A nanobody against a bacterial toxin

A phenylalanine sits on one of the helices of our target, a bacterial toxin, with a second phenylalanine and a histidine about a turn away. Our binder, a nanobody, begins with its loops and part of its framework laid across this patch. Every structure and every verdict on binding here is computed, and none is measured.

The target sequence is: MLKYRLTEEAKEDLRRIYEYGYKEFGENLADEYFHSFFEAFIKIAESPLIYQSVDNIRLGYKRCPHRSDVIYYRINQDTIEIMAIIGGQDTDVWL

The starting nanobody is: EVQLVESGGGLVQAGGSLRLSCVASGIDISDDAMAWYRQPPGNERDWVATIFDDHTFYADSVKGRFTVSRDNAKNTLYLQMNSLEPEDTATYYCWDLETNIWGQGTLVTVSS

Predicted complex (target, then binder):
Amino acid sequence: MLKYRLTEEAKEDLRRIYEYGYKEFGENLADEYFHSFFEAFIKIAESPLIYQSVDNIRLGYKRCPHRSDVIYYRINQDTIEIMAIIGGQDTDVWL
Amino acid sequence: EVQLVESGGGLVQAGGSLRLSCVASGIDISDDAMAWYRQPPGNERDWVATIFDDHTFYADSVKGRFTVSRDNAKNTLYLQMNSLEPEDTATYYCWDLETNIWGQGTLVTVSS
């Protein structure tokens, strides 16, 4: 299993997602969703090549859907770099 | 060998304080997302606190009473537990979220 690391942009994305979820759905659901991302990162690191390549967006990037968001990452030698987490919409899909 | 080893648990009266330590060996946890979980007797593991970069997150039941921190020079994660309540009685585990490694746990018993 490869290790993974979050870029500063991805960390800011997680903060934004948490703050939104806290405000719209309350702390318990926001906390659960926040932690679910780390489960997704582990799964990416276990099988990093199975997800869709998105070279048309950014060369070398892959995408992993995760609930209402999409995780964008790349593989840098022995490390999965989590580059961004982009929400598809502002709707109440947390529930 | 990669290990997380918790310590600092024990028996304490309600209103008391404990500081738990989680020492990592064979792995550098200084940049890892790290968490504390607890398992009350006869129950499932519950999330307690997470440290992620410079940000900390807490379960409602411990917010304002517990503080998660780390000392990167000692490769150690801490949980400062204040104003302990009998409901805090549990085995406390540390977890490296980035490597999916858990410690063996340290028992905290809070008596009324």

Numbering runs sequentially along each chain, with no antibody scheme. Substitutions are always in the binder, and the residues they touch are the target's. Each trial builds on the running best, initially the starting design.

We begin with Thr50Val, Phe57Glu and Tyr58Gly, all in CDR2. Thr50 hydrogen-bonds to the target's His35, Phe57 rests on Tyr18 and Phe34, and Tyr58 grazes Glu27 and Asp31. Relative to the running best, the trio makes the predicted interaction weaker. No reliable pose emerges. Putting a carboxylate against aromatic rings, near Asp31, is one plausible cost.

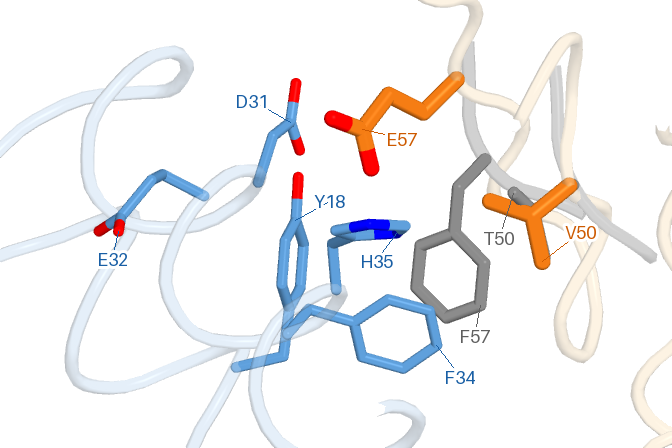
Phe57Glu and Thr50Val near the target's Tyr18, Phe34 and His35, with old side chains gray, new ones orange and target residues blue. These views use one predicted model apiece and draw its polar contacts as dashes; the text follows the consensus of the predictions, so the two can differ.

Next come Ala33Leu in CDR1, Thr50Val, and Glu98Ser in CDR3. Ala33 touches Phe38, Thr50 bonds to His35, and Glu98 lies against Tyr4. Applied to this binder, they are predicted to be roughly neutral. The pose shifts: Leu33 meets Lys11 and Phe34, Val50 meets Phe34, and Ser98 pairs backbones with Leu6. The binder's Trp47 loses its bond to His35, so gains and losses may cancel. We keep the starting design.

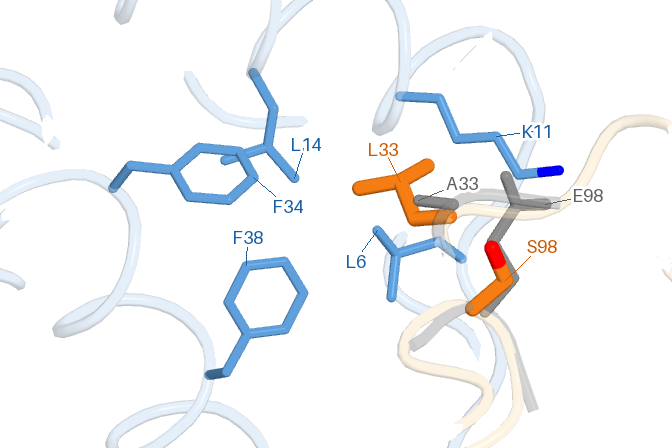
Glu98Ser and Ala33Leu near the target's Leu6, Lys11 and Phe34, with the old binder laid onto the new pose.

Now consider Phe52Tyr, His55Asn and Phe57Ile. Phe52 nestles among Leu6, Lys11, Leu14, Phe34 and Phe38, His55 bonds to Arg15, and Phe57 covers Tyr18 and Phe34. As far as predicted binding goes, the set is detrimental. The binder cannot be placed with confidence. Perhaps a hydroxyl is unwelcome in the greasy surroundings of position 52.

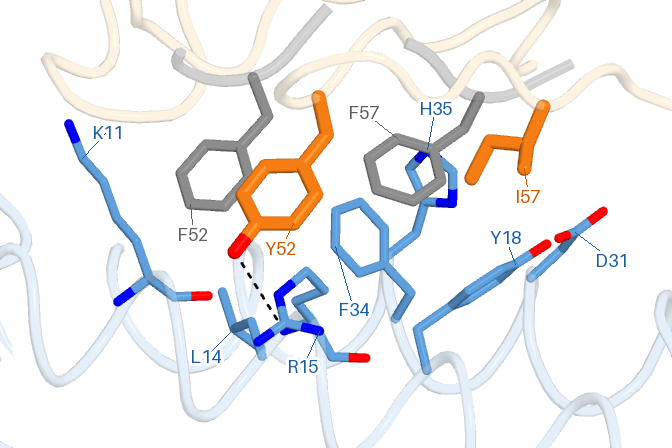
Phe52Tyr and Phe57Ile near the target's Lys11, Leu14, Tyr18 and Phe34.

The following trial combines Asp53Glu, Tyr58Leu and Leu97Tyr. Asp53 forms salt bridges with Lys11 and Arg15 but lies near the like-charged Glu8. Tyr58 skims Glu27 and Asp31, while Leu97, in CDR3, touches Phe38 and bonds through its backbone to Tyr4. The combination appears to improve modelled binding. In a shifted pose, Glu53 keeps both bridges without the close approach to Glu8, Leu58 makes a backbone hydrogen bond to Asp31, and Tyr97 preserves the leucine's contacts. The binder's Lys63 gains a bridge to Asp31, though His55 leaves Arg15. Better charge pairing may explain the gain, and all three substitutions enter the running best.

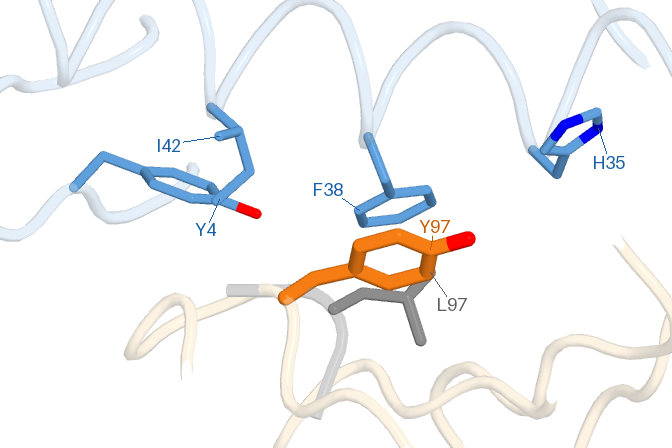
Leu97Tyr near the target's Tyr4, His35, Phe38 and Ile42.

From there we try Phe57Leu and Thr99Val. Phe57 now lies on Tyr18, Asp31 and Phe34, and Thr99 only brushes Met1. Compared with the running best, the pair weakens the computed interaction. Leu57 touches the same three residues and Val99 has no lasting partner, so the contacts do not readily explain the loss.

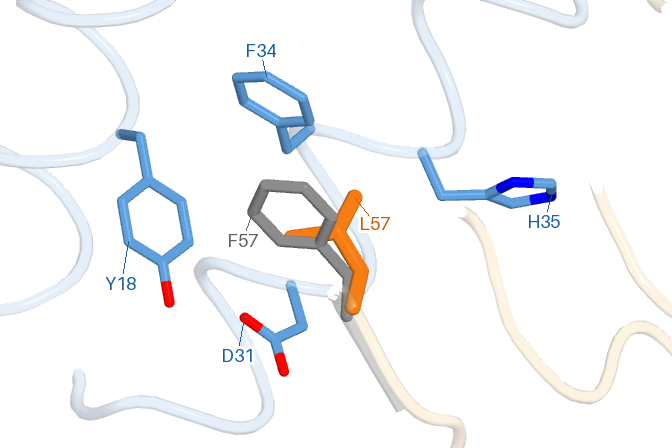
Phe57Leu near the target's Tyr18, Asp31 and Phe34.

Take Phe52Leu, Leu58Ala and Tyr97Arg. Phe52 contacts Leu6, Lys11, Phe34 and Phe38, Leu58 bonds to Asp31, and Tyr97 holds Tyr4 and Phe38. In this binder, they are predicted to be highly detrimental. No trustworthy complex forms. Two rings leave the target's hydrophobic face at once and a charge arrives, which probably suits it poorly.

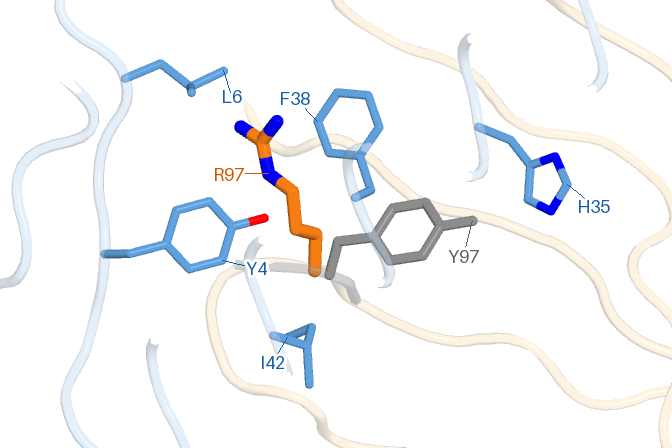
Tyr97Arg near the target's Tyr4, Phe38 and Ile42, with the variant laid onto the earlier pose.

Then come Ala33Val, Phe52Tyr and Phe57Val. Ala33 touches Phe38, and the two binder phenylalanines together span Leu6, Lys11, Tyr18, Asp31, Phe34 and Phe38. For binding the target, the expected effect is unfavorable. Val33 stays on Phe38, but Tyr52 gives up Leu6 and Lys11, Val57 misses Tyr18, and Tyr97 loses its bond to Tyr4. New hydrogen bonds to His35 apparently cannot make up the difference.

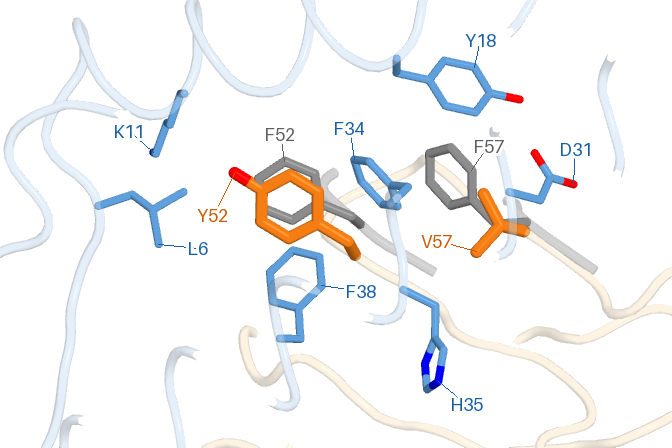
Phe52Tyr and Phe57Val near the target's Leu6, Lys11, Tyr18 and Phe34.

We turn to the neighbors Phe57Asn and Leu58His. The phenylalanine covers Tyr18, Asp31 and Phe34, and the leucine's backbone bonds to Asp31. These substitutions appear to impair predicted binding severely. The pose becomes uncertain, and a small amide is likely a poor replacement for a ring lying against two aromatic residues.

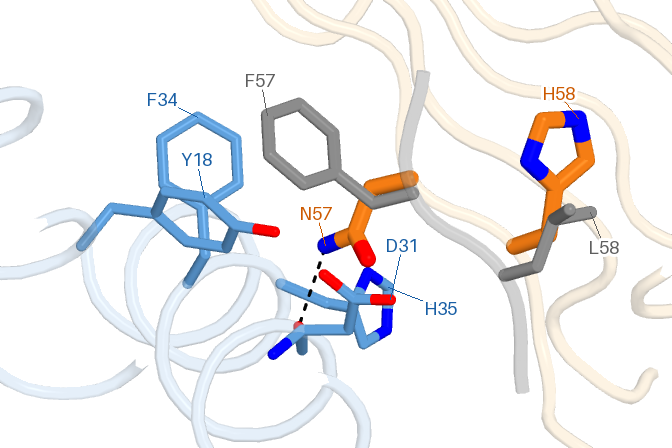
Phe57Asn and Leu58His near the target's Tyr18, Asp31 and Phe34.

In CDR3 we try Tyr97Trp and Asn100Ser. Tyr97 engages Tyr4 and Phe38, while Asn100 touches Met1 and Ile42 and hydrogen-bonds to Glu46. Against the running best, the predicted interaction is much weaker. There is no dependable pose to inspect. Tryptophan may be too bulky here, or serine too short to reach Glu46.

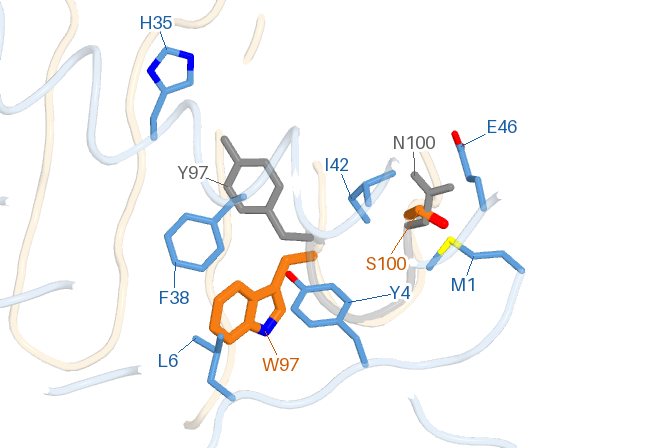
Tyr97Trp and Asn100Ser near the target's Tyr4, Phe38 and Glu46, with the variant laid onto the earlier pose.

Next are Phe52Tyr, Phe57Leu and Tyr97Ile. The outgoing rings at 52 and 57 share Phe34, and those at 52 and 97 share Phe38. Applied together, the substitutions are predicted to be very harmful to binding. The binder finds no convincing position, possibly because the packing around both target phenylalanines is disturbed at once.

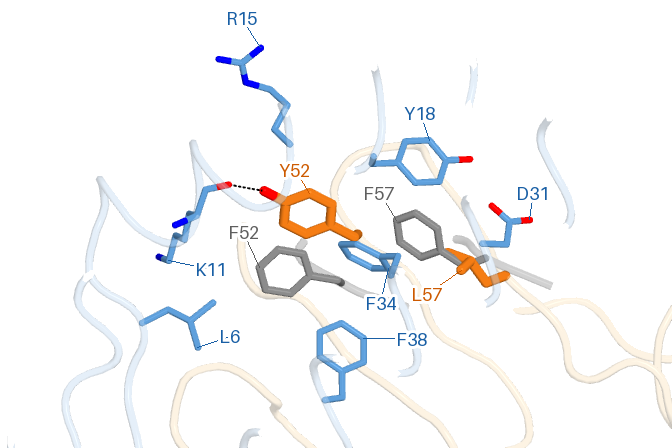
Phe52Tyr and Phe57Leu near the target's Tyr18, Phe34 and Phe38.

Now we have Phe52Val, Glu53Ser and Glu98Trp. Phe52 sits among Leu6, Lys11, Phe34 and Phe38, Glu53 bridges to Lys11 and Arg15, and Glu98 hardly reaches Tyr4. As far as computed binding goes, this is strongly detrimental. The binder docks differently, with Trp98 taking over the patch Phe52 occupied, Val52 moving to Tyr18 and Phe34, and Ser53 bonding to Glu19. Filling that patch from another loop seems not to repay the lost salt bridges and original arrangement.

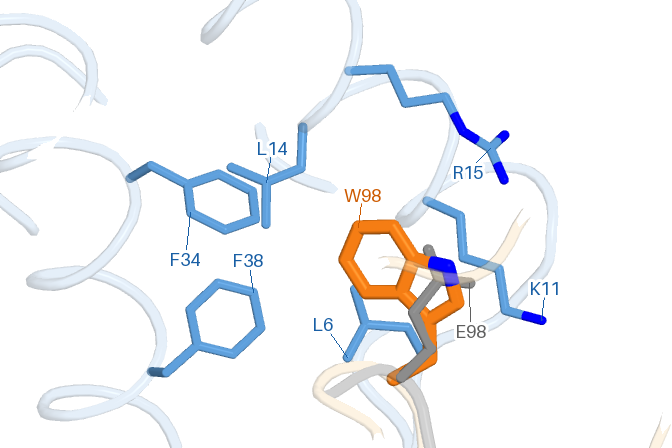
Glu98Trp near the target's Leu6, Lys11, Phe34 and Phe38, with the old binder laid onto the new pose.

Consider Phe52Thr with Phe57Tyr. Both original rings touch Phe34, the first also reaching Leu6, Lys11 and Phe38, the second Tyr18 and Asp31. The pair appears to reduce modelled binding greatly. Tyr57 keeps its partners, but Thr52 retains only Phe34, and the binder's Glu53 loses Arg15. Threonine is probably too small to span the hydrophobic patch.

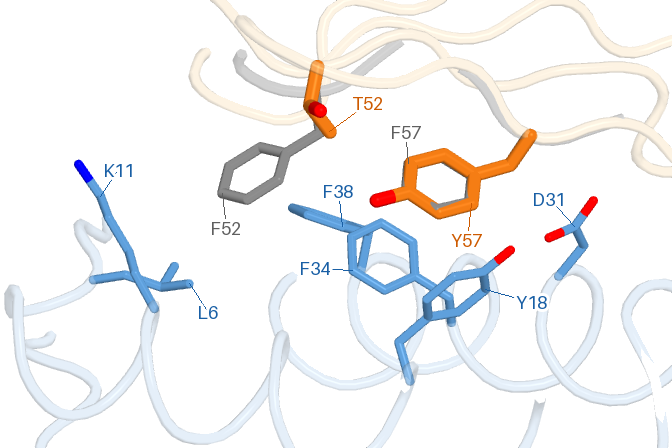
Phe57Tyr and Phe52Thr near the target's Leu6, Tyr18, Phe34 and Phe38.

Another trial pairs Phe57Met with Tyr97Ser. Phe57 rests on Tyr18, Asp31 and Phe34, and Tyr97 on Phe38, with its backbone bonded to Tyr4. Relative to the running best, they leave the predicted interaction far weaker. Met57 loses Tyr18, and Ser97 still touches Phe38 but drops the Tyr4 bond. The binder may thus be loosened on both sides of the site.

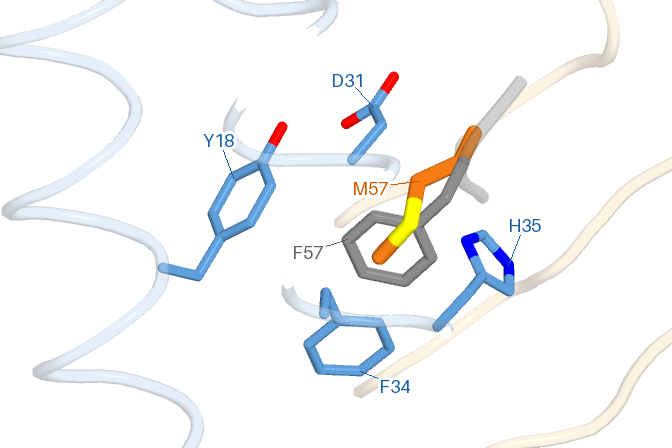
Phe57Met near the target's Tyr18, Asp31 and Phe34.

Back in CDR3, we try Glu98Asp and Asn100Asp. Glu98 has only a glancing contact with Tyr4, and Asn100 lies on Met1 and Ile42 and bonds to Glu46. For this binder, the two are predicted to be very detrimental. No pose is well supported. A likely reason is that aspartate cannot donate the amide's hydrogen bond and would repel Glu46.

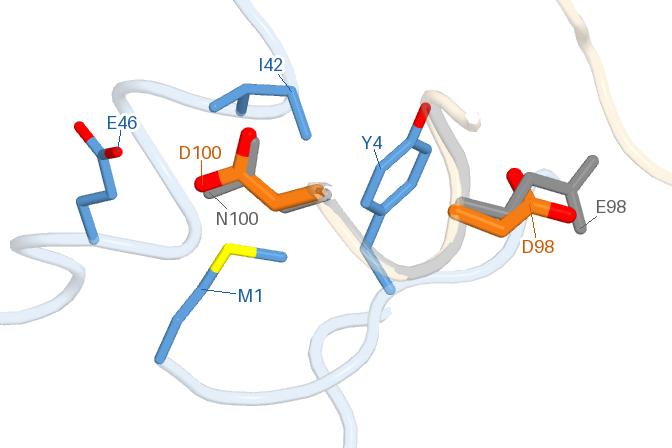
Asn100Asp and Glu98Asp near the target's Met1, Tyr4 and Glu46, with the variant laid onto the earlier pose.

Here are Phe52Leu and Phe57Tyr, replacing the ring on Leu6, Lys11, Phe34 and Phe38 and the ring on Tyr18, Asp31 and Phe34. In terms of expected binding, the cost is large. The pose slides, Leu52 holds only Phe34, and Tyr57 loses Asp31. This suggests that hydrophobicity alone is not enough at position 52, and that shape matters too.

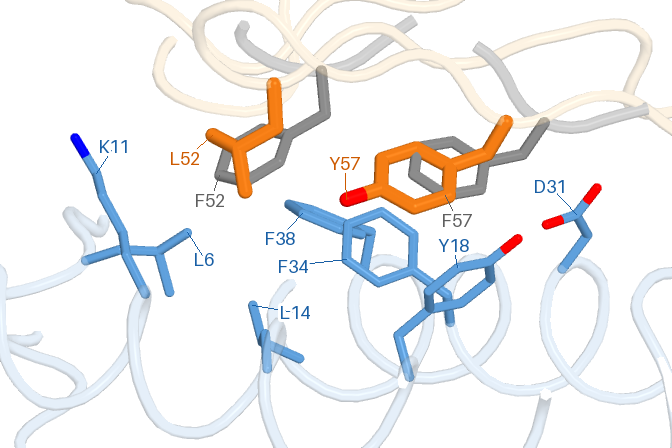
Phe57Tyr and Phe52Leu near the target's Leu6, Tyr18, Phe34 and Phe38.

We then combine Phe52Leu with Phe57Met, again replacing the two rings that share the target's Phe34. They appear to impair predicted binding badly. The complex has no well-defined arrangement. Flexible, nonaromatic side chains may fit this surface less snugly than flat rings.

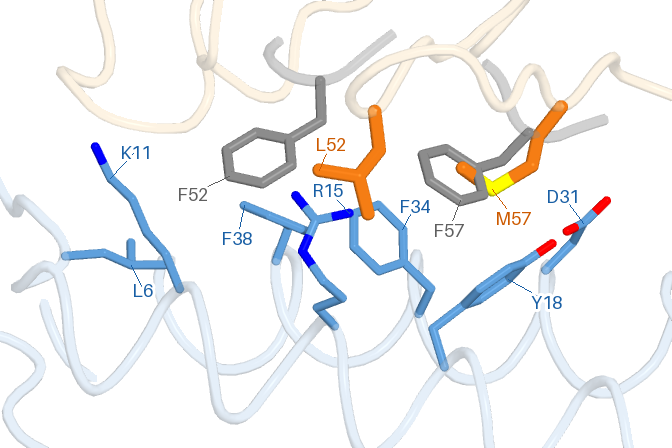
Phe57Met and Phe52Leu near the target's Tyr18, Phe34 and Phe38.

Next come Phe52Trp, Phe57Leu and Thr99Met. The two phenylalanines flank the target's Phe34, and Thr99 grazes Met1. Compared with the running best, the computed interaction is much weaker. The binder's placement is unresolved. Tryptophan may overfill the space at 52, although Phe57Leu has appeared in other losing sets and could share the blame.

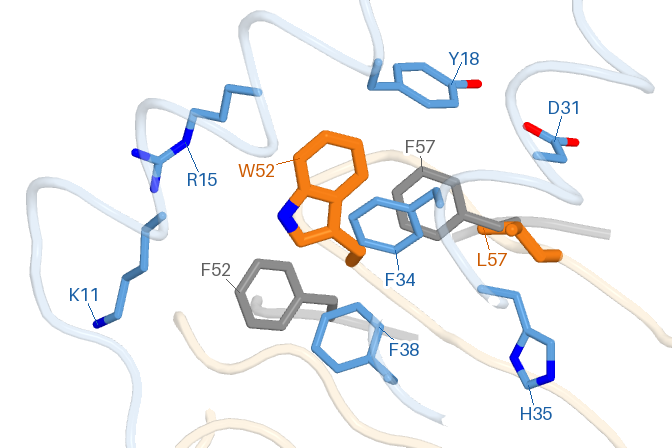
Phe52Trp and Phe57Leu near the target's Lys11, Tyr18, Phe34 and Phe38.

Now take Ala33Pro and Tyr97Asn. Both old residues touch Phe38, and Tyr97 also bonds to Tyr4 through its backbone. Applied to this binder, the pair is predicted to be highly beneficial. Pro33 stays on Phe38. Asn97 nestles against Tyr4, Phe38 and Ile42, hydrogen-bonding to Tyr4 and to the backbone of Phe38. The binder's Tyr37 and Thr50 gain bonds to His35, while Phe52 leaves Lys11 and Glu53 leaves Arg15. The compact amide may let the binder settle closer, and proline may stiffen CDR1, but we cannot separate their contributions. Both join the running best.

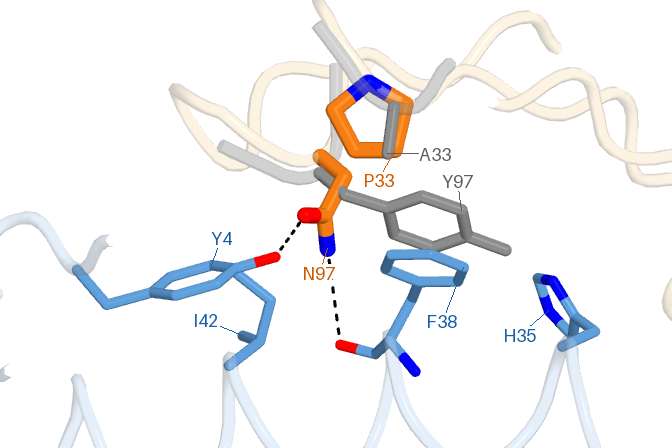
Tyr97Asn and Ala33Pro near the target's Tyr4, His35, Phe38 and Ile42.

On that design we try Pro33Leu and Thr50Glu. Pro33 contacts Phe38, and Thr50 sits against His35 and bonds to it. As far as predicted binding goes, this is severely detrimental. The binder adopts another pose, with Leu33 on Tyr4 and Leu6 and Glu50 bonded to Tyr4. The longer side chains probably do not fit the previous arrangement, and the acid may be repelled by the target's nearby carboxylates.

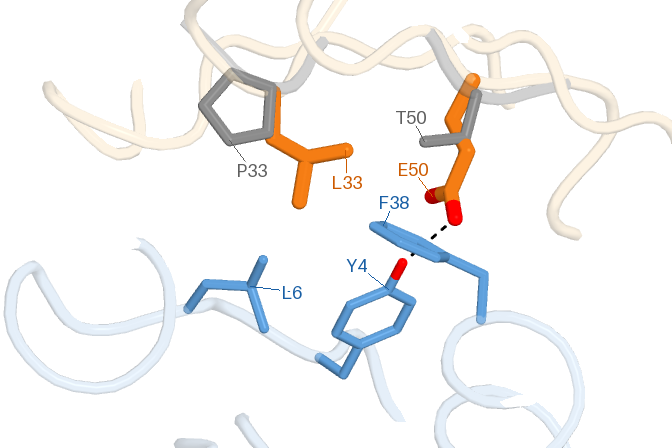
Pro33Leu and Thr50Glu near the target's Tyr4, Leu6 and Phe38, with the old binder laid onto the new pose.

The best design overall therefore carries Ala33Pro, Asp53Glu, Tyr58Leu and Leu97Asn. Its modelled interface is confident, and it is predicted to bind far better than the start.

Its sequence is: EVQLVESGGGLVQAGGSLRLSCVASGIDISDDPMAWYRQPPGNERDWVATIFEDHTFLADSVKGRFTVSRDNAKNTLYLQMNSLEPEDTATYYCWDNETNIWGQGTLVTVSS

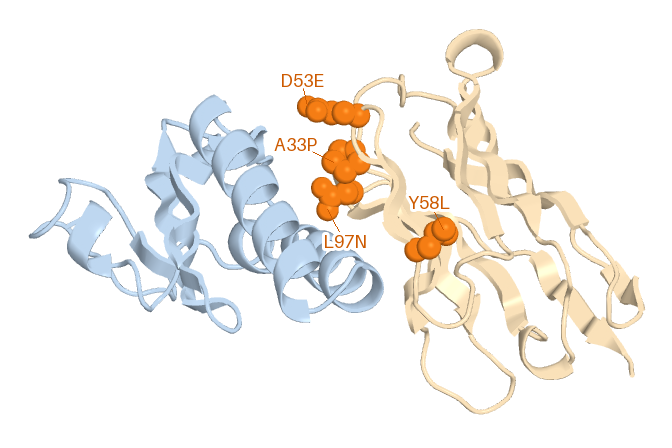
The whole final complex, with the target pale blue, the binder pale orange and the side chains that differ from the start as orange spheres.

So what does this target want? The predictions favor phenylalanines at binder positions 52 and 57, the first on the target's Phe34 and Phe38, the second on Tyr18, Asp31 and Phe34. Every trial replacing either did worse, though always with other substitutions alongside. Around the target's Phe38 they favor a compact proline at 33 together with an asparagine at 97 that hydrogen-bonds to Tyr4 and the helix backbone, supported by the binder's Trp95.

The target's His35 is met by hydrogen bonds from the binder's Tyr37, Trp47 and Thr50. At the edges, the predictions favor complementary partners: the binder's Glu53 for Lys11, its Lys63 for Glu27 and Asp31, the backbone of its Leu58 for Asp31, and its neutral Asn100 for Glu46. With the caution that no substitution was tested alone, they argue against shrinking or enlarging the two CDR2 rings, against arginine or tryptophan at 97, and against acids at 50, 57 or 100, where the binder faces an already acidic helix.